# Reading a minibinder interface, one variant at a time

Our target is NADH dehydrogenase [ubiquinone] 1 alpha subcomplex subunit 2, from placental mammals.

Target sequence: MAAAAASRALGAALPLREVRIHLCQRSPGSQGVRDFIRQRYVELKKAHPGLPILIRECSEVQPRLWARYAFGQEKHVSLNNLSADEVTRALENVLSGKP

Starting minibinder sequence: SRIVVVRLVGRGEYEVELDAALASEPAEIVIRFEGNVERLREINLYLDGEHVVQFIFPAPQAAPLERRVRRLLSRGSNRLRIEVIDDQ

A model of the two together, with the target as the first chain:
Amino acid sequence: MAAAAASRALGAALPLREVRIHLCQRSPGSQGVRDFIRQRYVELKKAHPGLPILIRECSEVQPRLWARYAFGQEKHVSLNNLSADEVTRALENVLSGKP
Amino acid sequence: SRIVVVRLVGRGEYEVELDAALASEPAEIVIRFEGNVERLREINLYLDGEHVVQFIFPAPQAAPLERRVRRLLSRGSNRLRIEVIDDQ
């Protein structure tokens, strides 16, 4: 019972609490993330005004998307070498949550 | 698009009050750091208490150092707080 309930809560209805986007200022692998932020961030934030979105820039890191959900659940997705369109799709997938 | 330039001269905290006439008003915040770039480790931006940007400098940087960020302002008063951390 407890395992099945935890599985359902994890998979179906967990609200997204925070998104973190890590990137490097200069590396080619973060170019798509830099382009996404320049081109799409404002529109994204307007669509999700109550969602905390942290942009974390650090040299020598691979770009990565972190999503924090209720009940302490987190997932992450590599954004390395993705285009701005691919980054957009990765974020939209996380932001759609699940029905 | 609104541009806000903030000049940072060293470690510490800086605060700027931004008034916006409309909800979801785009603003470009330009951070110019004029302190010791070799000791600089982090610049953290908070908008109305939300940590919105973190710049991390694991190695000394070259001067001049400038960063540009885009954020949405809420109608009315918006408080931009900037925290500059060095290796002291």

All structures and binding outcomes here are computational estimates, and none has been measured.

## 1. Position 54

We begin by changing the binder's glutamine 54 to leucine, and the variant is predicted to bind worse. Gln54, on strand 5, pairs its backbone with target Ile55 and Glu57, and both hydrogen-bonds to and rests against target Arg56. Leucine's side chain cannot hydrogen-bond, which may be the cost, though the variant has no reliable pose to inspect. The starting design remains our parent sequence.

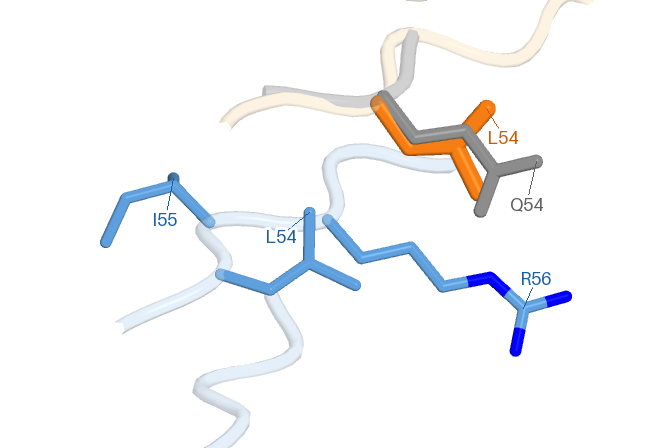
Glutamine 54 to leucine, overlaid on the parent pose, with the old side chain gray, the new one orange, and target Leu54, Ile55 and Arg56 blue. Here and below, any dashes link polar atoms that lie close in one sampled model; the text counts only contacts that most of the models share.

## 2. Position 52

Changing valine 52 to leucine is predicted to impair binding. Val52, also on strand 5, makes a backbone hydrogen bond with target Ile55, whereas the variant cannot be placed with confidence. Valine's branching near the backbone favors an extended strand, and leucine may support that shape less well.

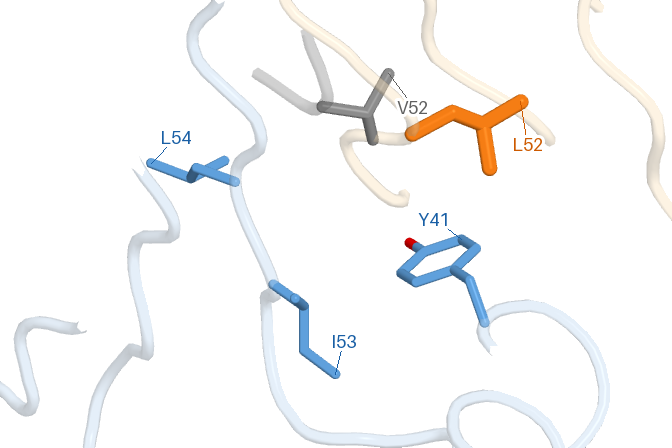
Valine 52 to leucine, with target Tyr41, Ile53 and Leu54.

## 3. Positions 54 and 70

Now take glutamine 54 to isoleucine and arginine 70 to glycine. Together they are predicted to impair binding, and no dependable complex emerges. Isoleucine removes the polar group near target Arg56. Glycine strips away a strand 6 side chain that hydrogen-bonds to the backbone of target Arg38 and leans on target Val42. Either loss could matter.

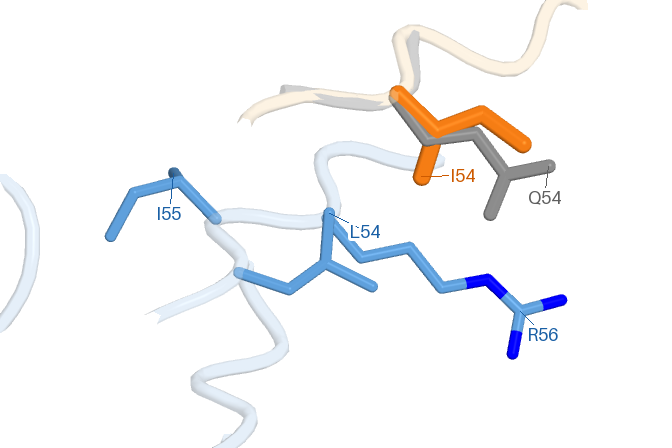
Glutamine 54 to isoleucine, overlaid on the parent pose beside target Leu54, Ile55 and Arg56.

## 4. Positions 52 and 58

With valine 52 to methionine and proline 58 to phenylalanine, the design is predicted to bind worse. In the parent sequence, Val52 pairs with target Ile55, and the loop residue Pro58 nestles against target Cys58 and Ser59. Methionine may loosen the strand, or phenylalanine may crowd the loop, but their new contacts are uncertain.

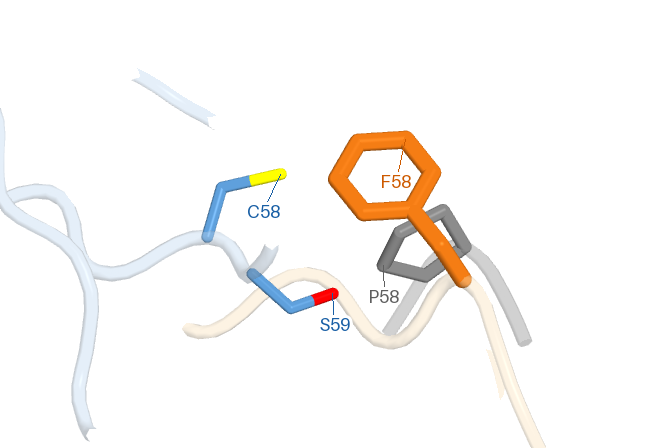
Proline 58 to phenylalanine, superimposed on the parent pose near target Cys58 and Ser59.

## 5. Position 72

What about leucine 72 to arginine? This replacement is predicted to impair binding. Leu72, on strand 6, lies against target Val42, Lys45 and Lys46. Lysines offer hydrocarbon stems to a leucine, but their positive tips could repel an arginine. That is an inference, since the variant yields no trustworthy pose.

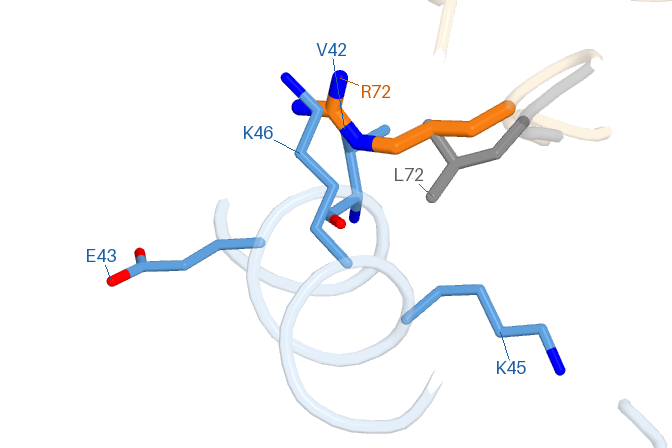
Leucine 72 to arginine, overlaid on the parent pose with target Val42, Glu43, Lys45 and Lys46.

## 6. Position 51

The variant carrying histidine 51 to tyrosine is predicted to bind worse. His51 sits on strand 5 against target Leu54. A tyrosine might seem a natural partner for leucine, yet no convincing arrangement appears. Perhaps the larger ring lacks room.

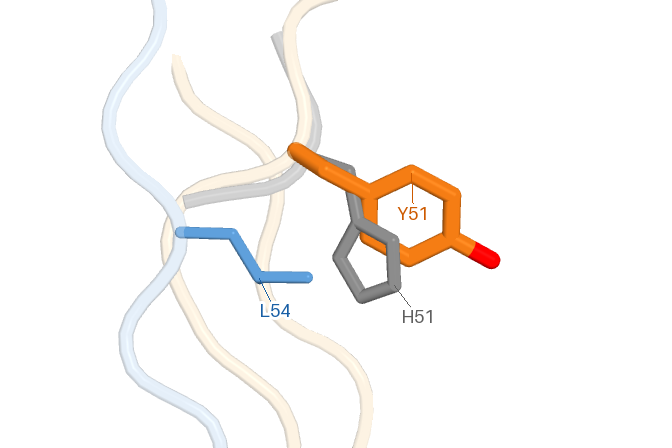
Histidine 51 to tyrosine, laid onto the parent pose beside target Leu54.

## 7. Positions 51 and 72

Here we combine histidine 51 to phenylalanine with leucine 72 to isoleucine, and the pair is predicted to impair binding. Phenylalanine again enlarges the ring by target Leu54, while isoleucine reshapes the side chain facing target Val42, Lys45 and Lys46. Shape may matter more than hydrophobicity, though we have no firm pose and cannot separate the effects.

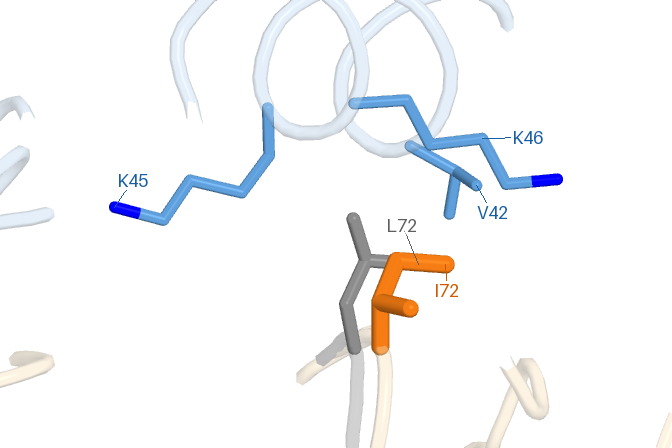
Leucine 72 to isoleucine, overlaid on the parent pose with target Val42, Lys45 and Lys46.

## 8. Positions 55 and 67

Change phenylalanine 55 to valine and arginine 67 to proline, and the design is predicted to bind worse. Both original residues engage target Glu57, Phe55 through packing and Arg67 through a salt bridge, and Arg67 also hydrogen-bonds to target Gln25. The new contacts are unresolved, but valine offers less surface and proline has no charge to complement the glutamate.

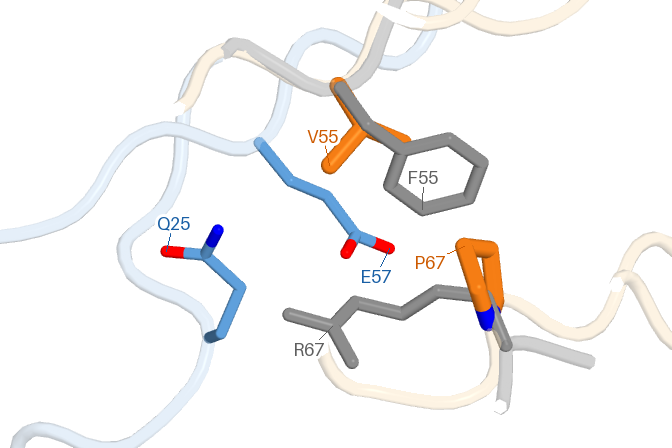
Phenylalanine 55 to valine and arginine 67 to proline, with target Gln25 and Glu57.

## 9. Position 54

Glutamine 54 to lysine is predicted to impair binding. Recall that the neutral glutamine hydrogen-bonds to target Arg56. Lysine cannot accept such a bond and would bring like charges together, a plausible reason why this variant finds no assured placement.

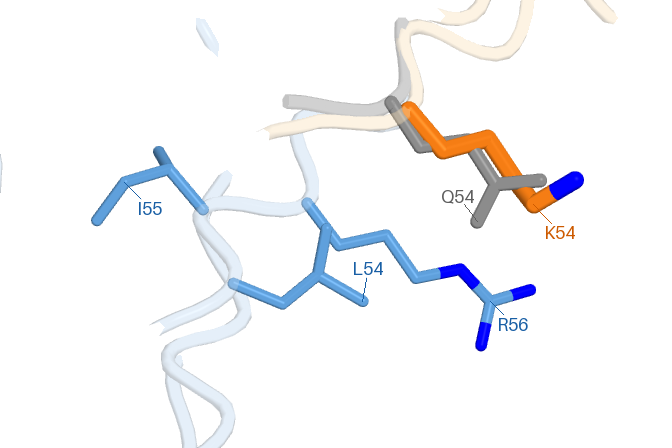
Glutamine 54 to lysine, superimposed on the parent pose near target Leu54, Ile55 and Arg56.

## 10. Positions 54 and 72

Next come glutamine 54 to arginine and leucine 72 to isoleucine. This variant is predicted to bind worse, with no reliable pose. Arginine would put positive charge beside target Arg56, and isoleucine could disturb the fit against target Val42, Lys45 and Lys46. Notice that none of these replacements for Gln54 keeps its side-chain hydrogen-bond acceptor.

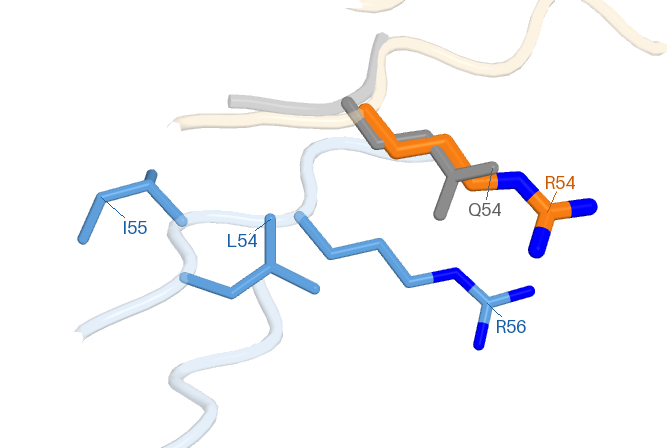
Glutamine 54 to arginine, overlaid on the parent pose with target Leu54, Ile55 and Arg56.

## 11. Position 53

Trimming valine 53 to alanine is predicted to impair binding. Val53 only grazes target Leu54 and Ile55, so its contacts do not explain why the complex becomes uncertain. Valine may instead help hold the binder's strand 5 in shape.

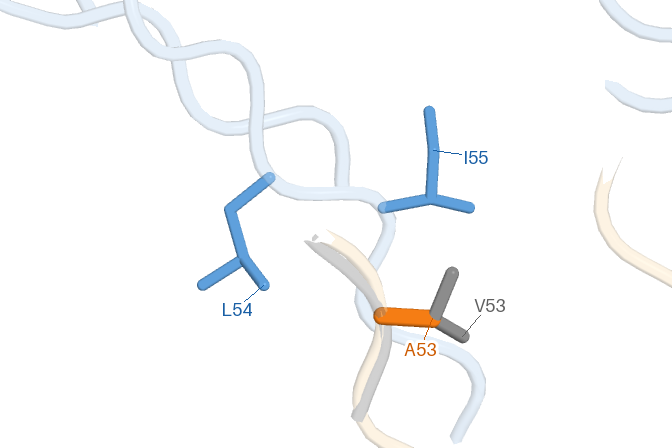
Valine 53 to alanine, laid onto the parent pose beside target Leu54 and Ile55.

## 12. Positions 56 and 70

Consider isoleucine 56 to phenylalanine together with arginine 70 to lysine. The result is predicted to bind worse. Binder Ile56, on strand 5, pairs its backbone with target Glu57 and fits against target Arg56 and Cys58. Phenylalanine may be too bulky there, or lysine may miss arginine's bond to the backbone of target Arg38. No credible pose helps us decide.

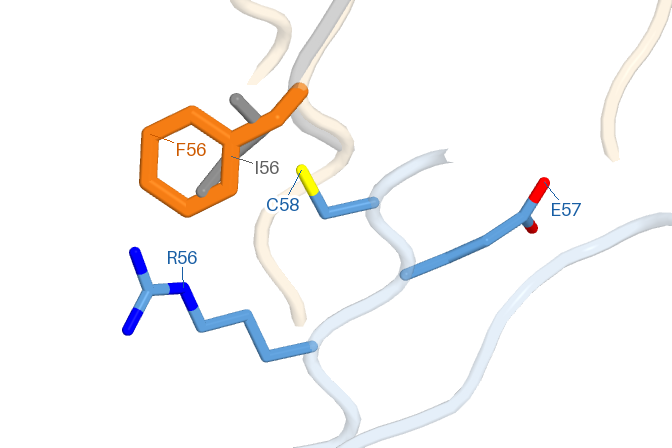
Isoleucine 56 to phenylalanine, overlaid on the parent pose with target Arg56, Glu57 and Cys58.

## 13. Position 55

On its own, phenylalanine 55 to arginine is predicted to impair binding. Because Phe55 lies against target Glu57, you might expect arginine to gain a salt bridge, but no well-defined complex results. The broad aromatic face, which valine also lacks, may be what this position needs.

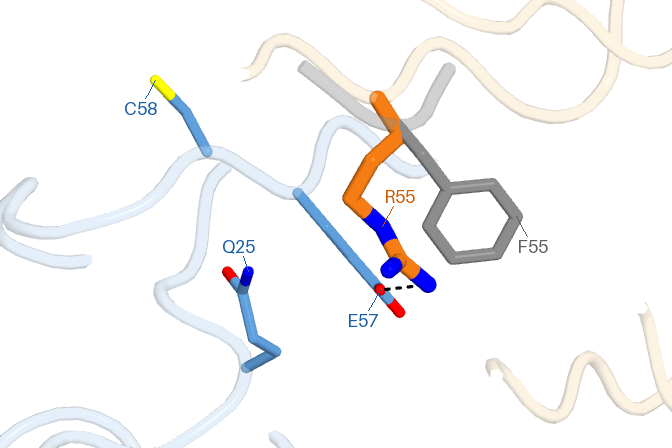
Phenylalanine 55 to arginine, with target Gln25, Glu57 and Cys58.

## 14. Position 70

Still working from the starting design, we change arginine 70 to proline. This variant is predicted to bind far better and becomes the parent sequence.

Arginine's hydrogen bond to the backbone of target Arg38 and its contact with target Val42 disappear. Pro70 instead settles against Ile37 and Tyr41 on the target's helix. Elsewhere, binder Ser24 loses touch with target Lys46, and binder Leu72 with target Val42. Proline often disrupts strands, but here its compact, nonpolar ring seems to suit the helix well enough to outweigh those losses. Neither glycine nor lysine offers that shape, although each appears only alongside another replacement.

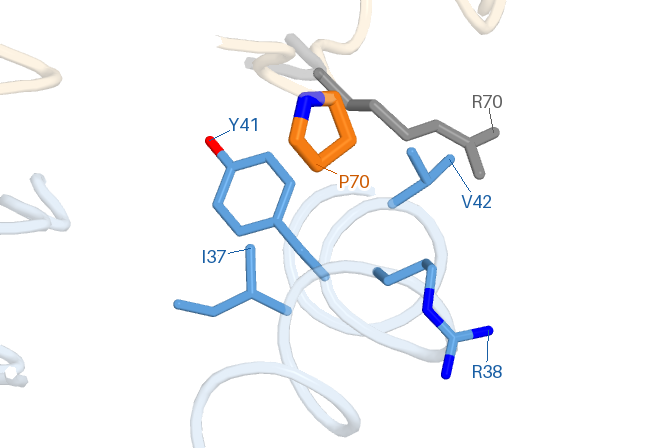
Arginine 70 to proline, with target Ile37, Arg38, Tyr41 and Val42.

## 15. Positions 56 and 72

In this new parent sequence, isoleucine 56 to serine and leucine 72 to arginine are predicted to impair binding severely. Serine gives up much of the hydrocarbon that meets target Arg56 and Cys58, while arginine would face target Lys45 and Lys46. Both could contribute, and even with Pro70 present the binder has no dependable placement.

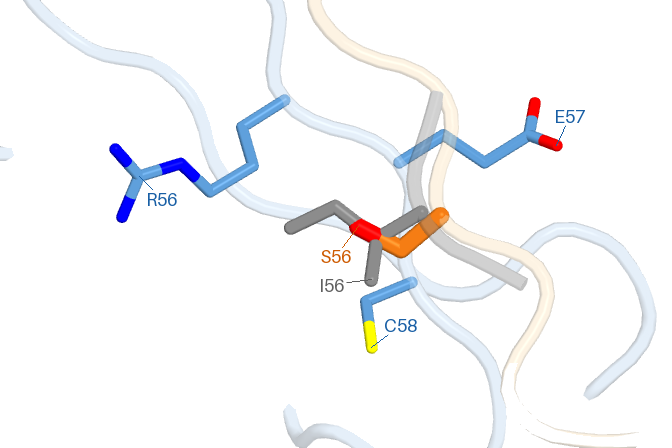
Isoleucine 56 to serine, superimposed on the parent pose near target Arg56, Glu57 and Cys58.

## 16. Position 58

With proline 58 to valine, the design is predicted to bind far worse. This time we can follow the contacts: proline touches target Cys58 and Ser59, whereas valine touches target Glu60 instead. Proline's constrained backbone probably holds the binder's loop in position, something neither valine nor phenylalanine would reproduce. We keep Pro58.

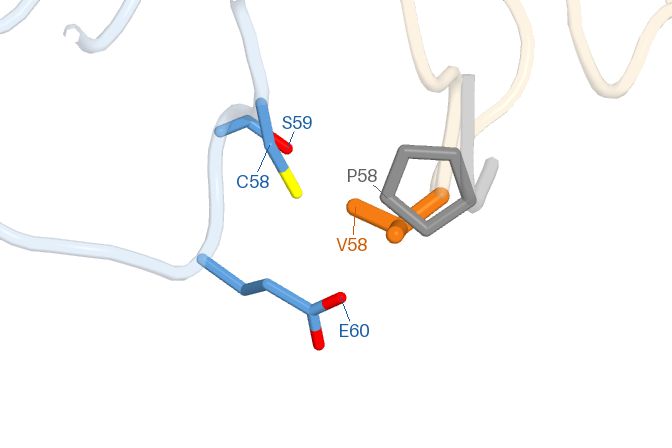
Proline 58 to valine, with target Cys58, Ser59 and Glu60.

## 17. Positions 56 and 70

Now pair isoleucine 56 to serine with proline 70 to arginine. The variant is predicted to bind far worse, and its pose is uncertain. It removes the proline that meets target Ile37 and Tyr41, and shrinks the side chain against target Arg56 and Cys58. Undoing the proline could explain a large drop by itself, so serine's share is unknown.

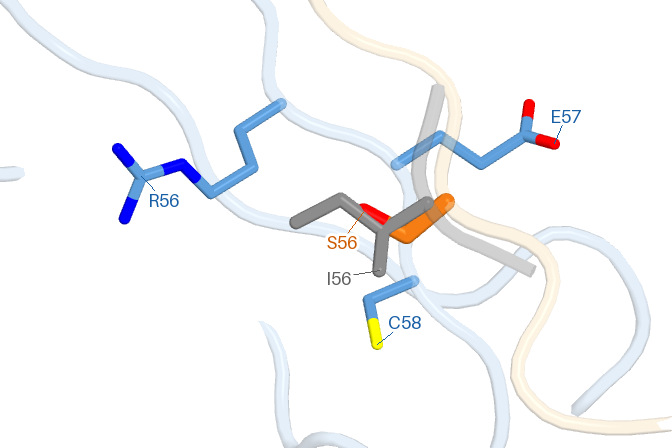
Isoleucine 56 to serine, overlaid on the parent pose beside target Arg56, Glu57 and Cys58.

## 18. Positions 59 and 71

Alanine 59 to glutamate and arginine 71 to methionine are together predicted to improve binding, and both are carried forward. In the binder's loop, Ala59 has no consistent target contact, and Glu59 just brushes target Ser59. On strand 6, Arg71 hydrogen-bonds to and rests against target Tyr41, whereas Met71 only skims target Tyr41 and Val42. Meanwhile, binder Ser24 regains its contact with target Lys46.

These contacts do not readily explain the gain. Both replacements make the binder's charge more negative, which might suit a site rich in lysine and arginine, but neither can be credited alone.

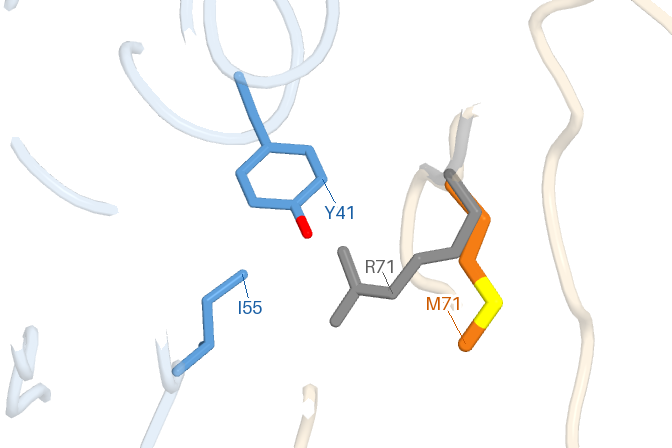
Arginine 71 to methionine, with target Tyr41 and Ile55.

## What this target wants from a binder

The best design overall carries arginine 70 to proline, alanine 59 to glutamate and arginine 71 to methionine. It is predicted to bind far better than the start, with a confidently modelled interface.

Final sequence: SRIVVVRLVGRGEYEVELDAALASEPAEIVIRFEGNVERLREINLYLDGEHVVQFIFPEPQAAPLERRVPMLLSRGSNRLRIEVIDDQ

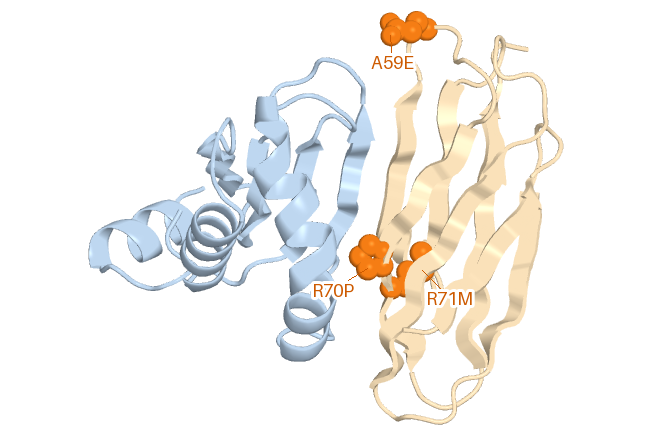
The whole final complex, with the target pale blue, the binder pale orange, and side chains that differ from the start as orange spheres.

So what should you take away? The predictions favor a binder strand that pairs with the backbone of target Ile55 and Glu57 through Val52, Gln54 and Ile56. Along that binder strand, they favor histidine at 51, valines at 52 and 53, a neutral amide at 54, an aromatic ring at 55 and probably a branched hydrophobic residue at 56, followed by proline in the loop at 58.

Against the target's helix, they favor a compact proline at binder position 70, meeting target Ile37 and Tyr41, and leucine at 72, meeting target Lys45 and Lys46. Binder Glu59 and Met71 are favored as a pair. The final model also keeps salt bridges from binder Glu50 to target Lys45 and from binder Arg67 to target Glu57, though neither is tested in isolation.

As for what to avoid in the binder, the predictions argue against positive charge at 54, 55 or 72, a purely hydrophobic residue at 54, larger side chains at 51 or 52, trimming 53, and giving up the proline at either 58 or 70.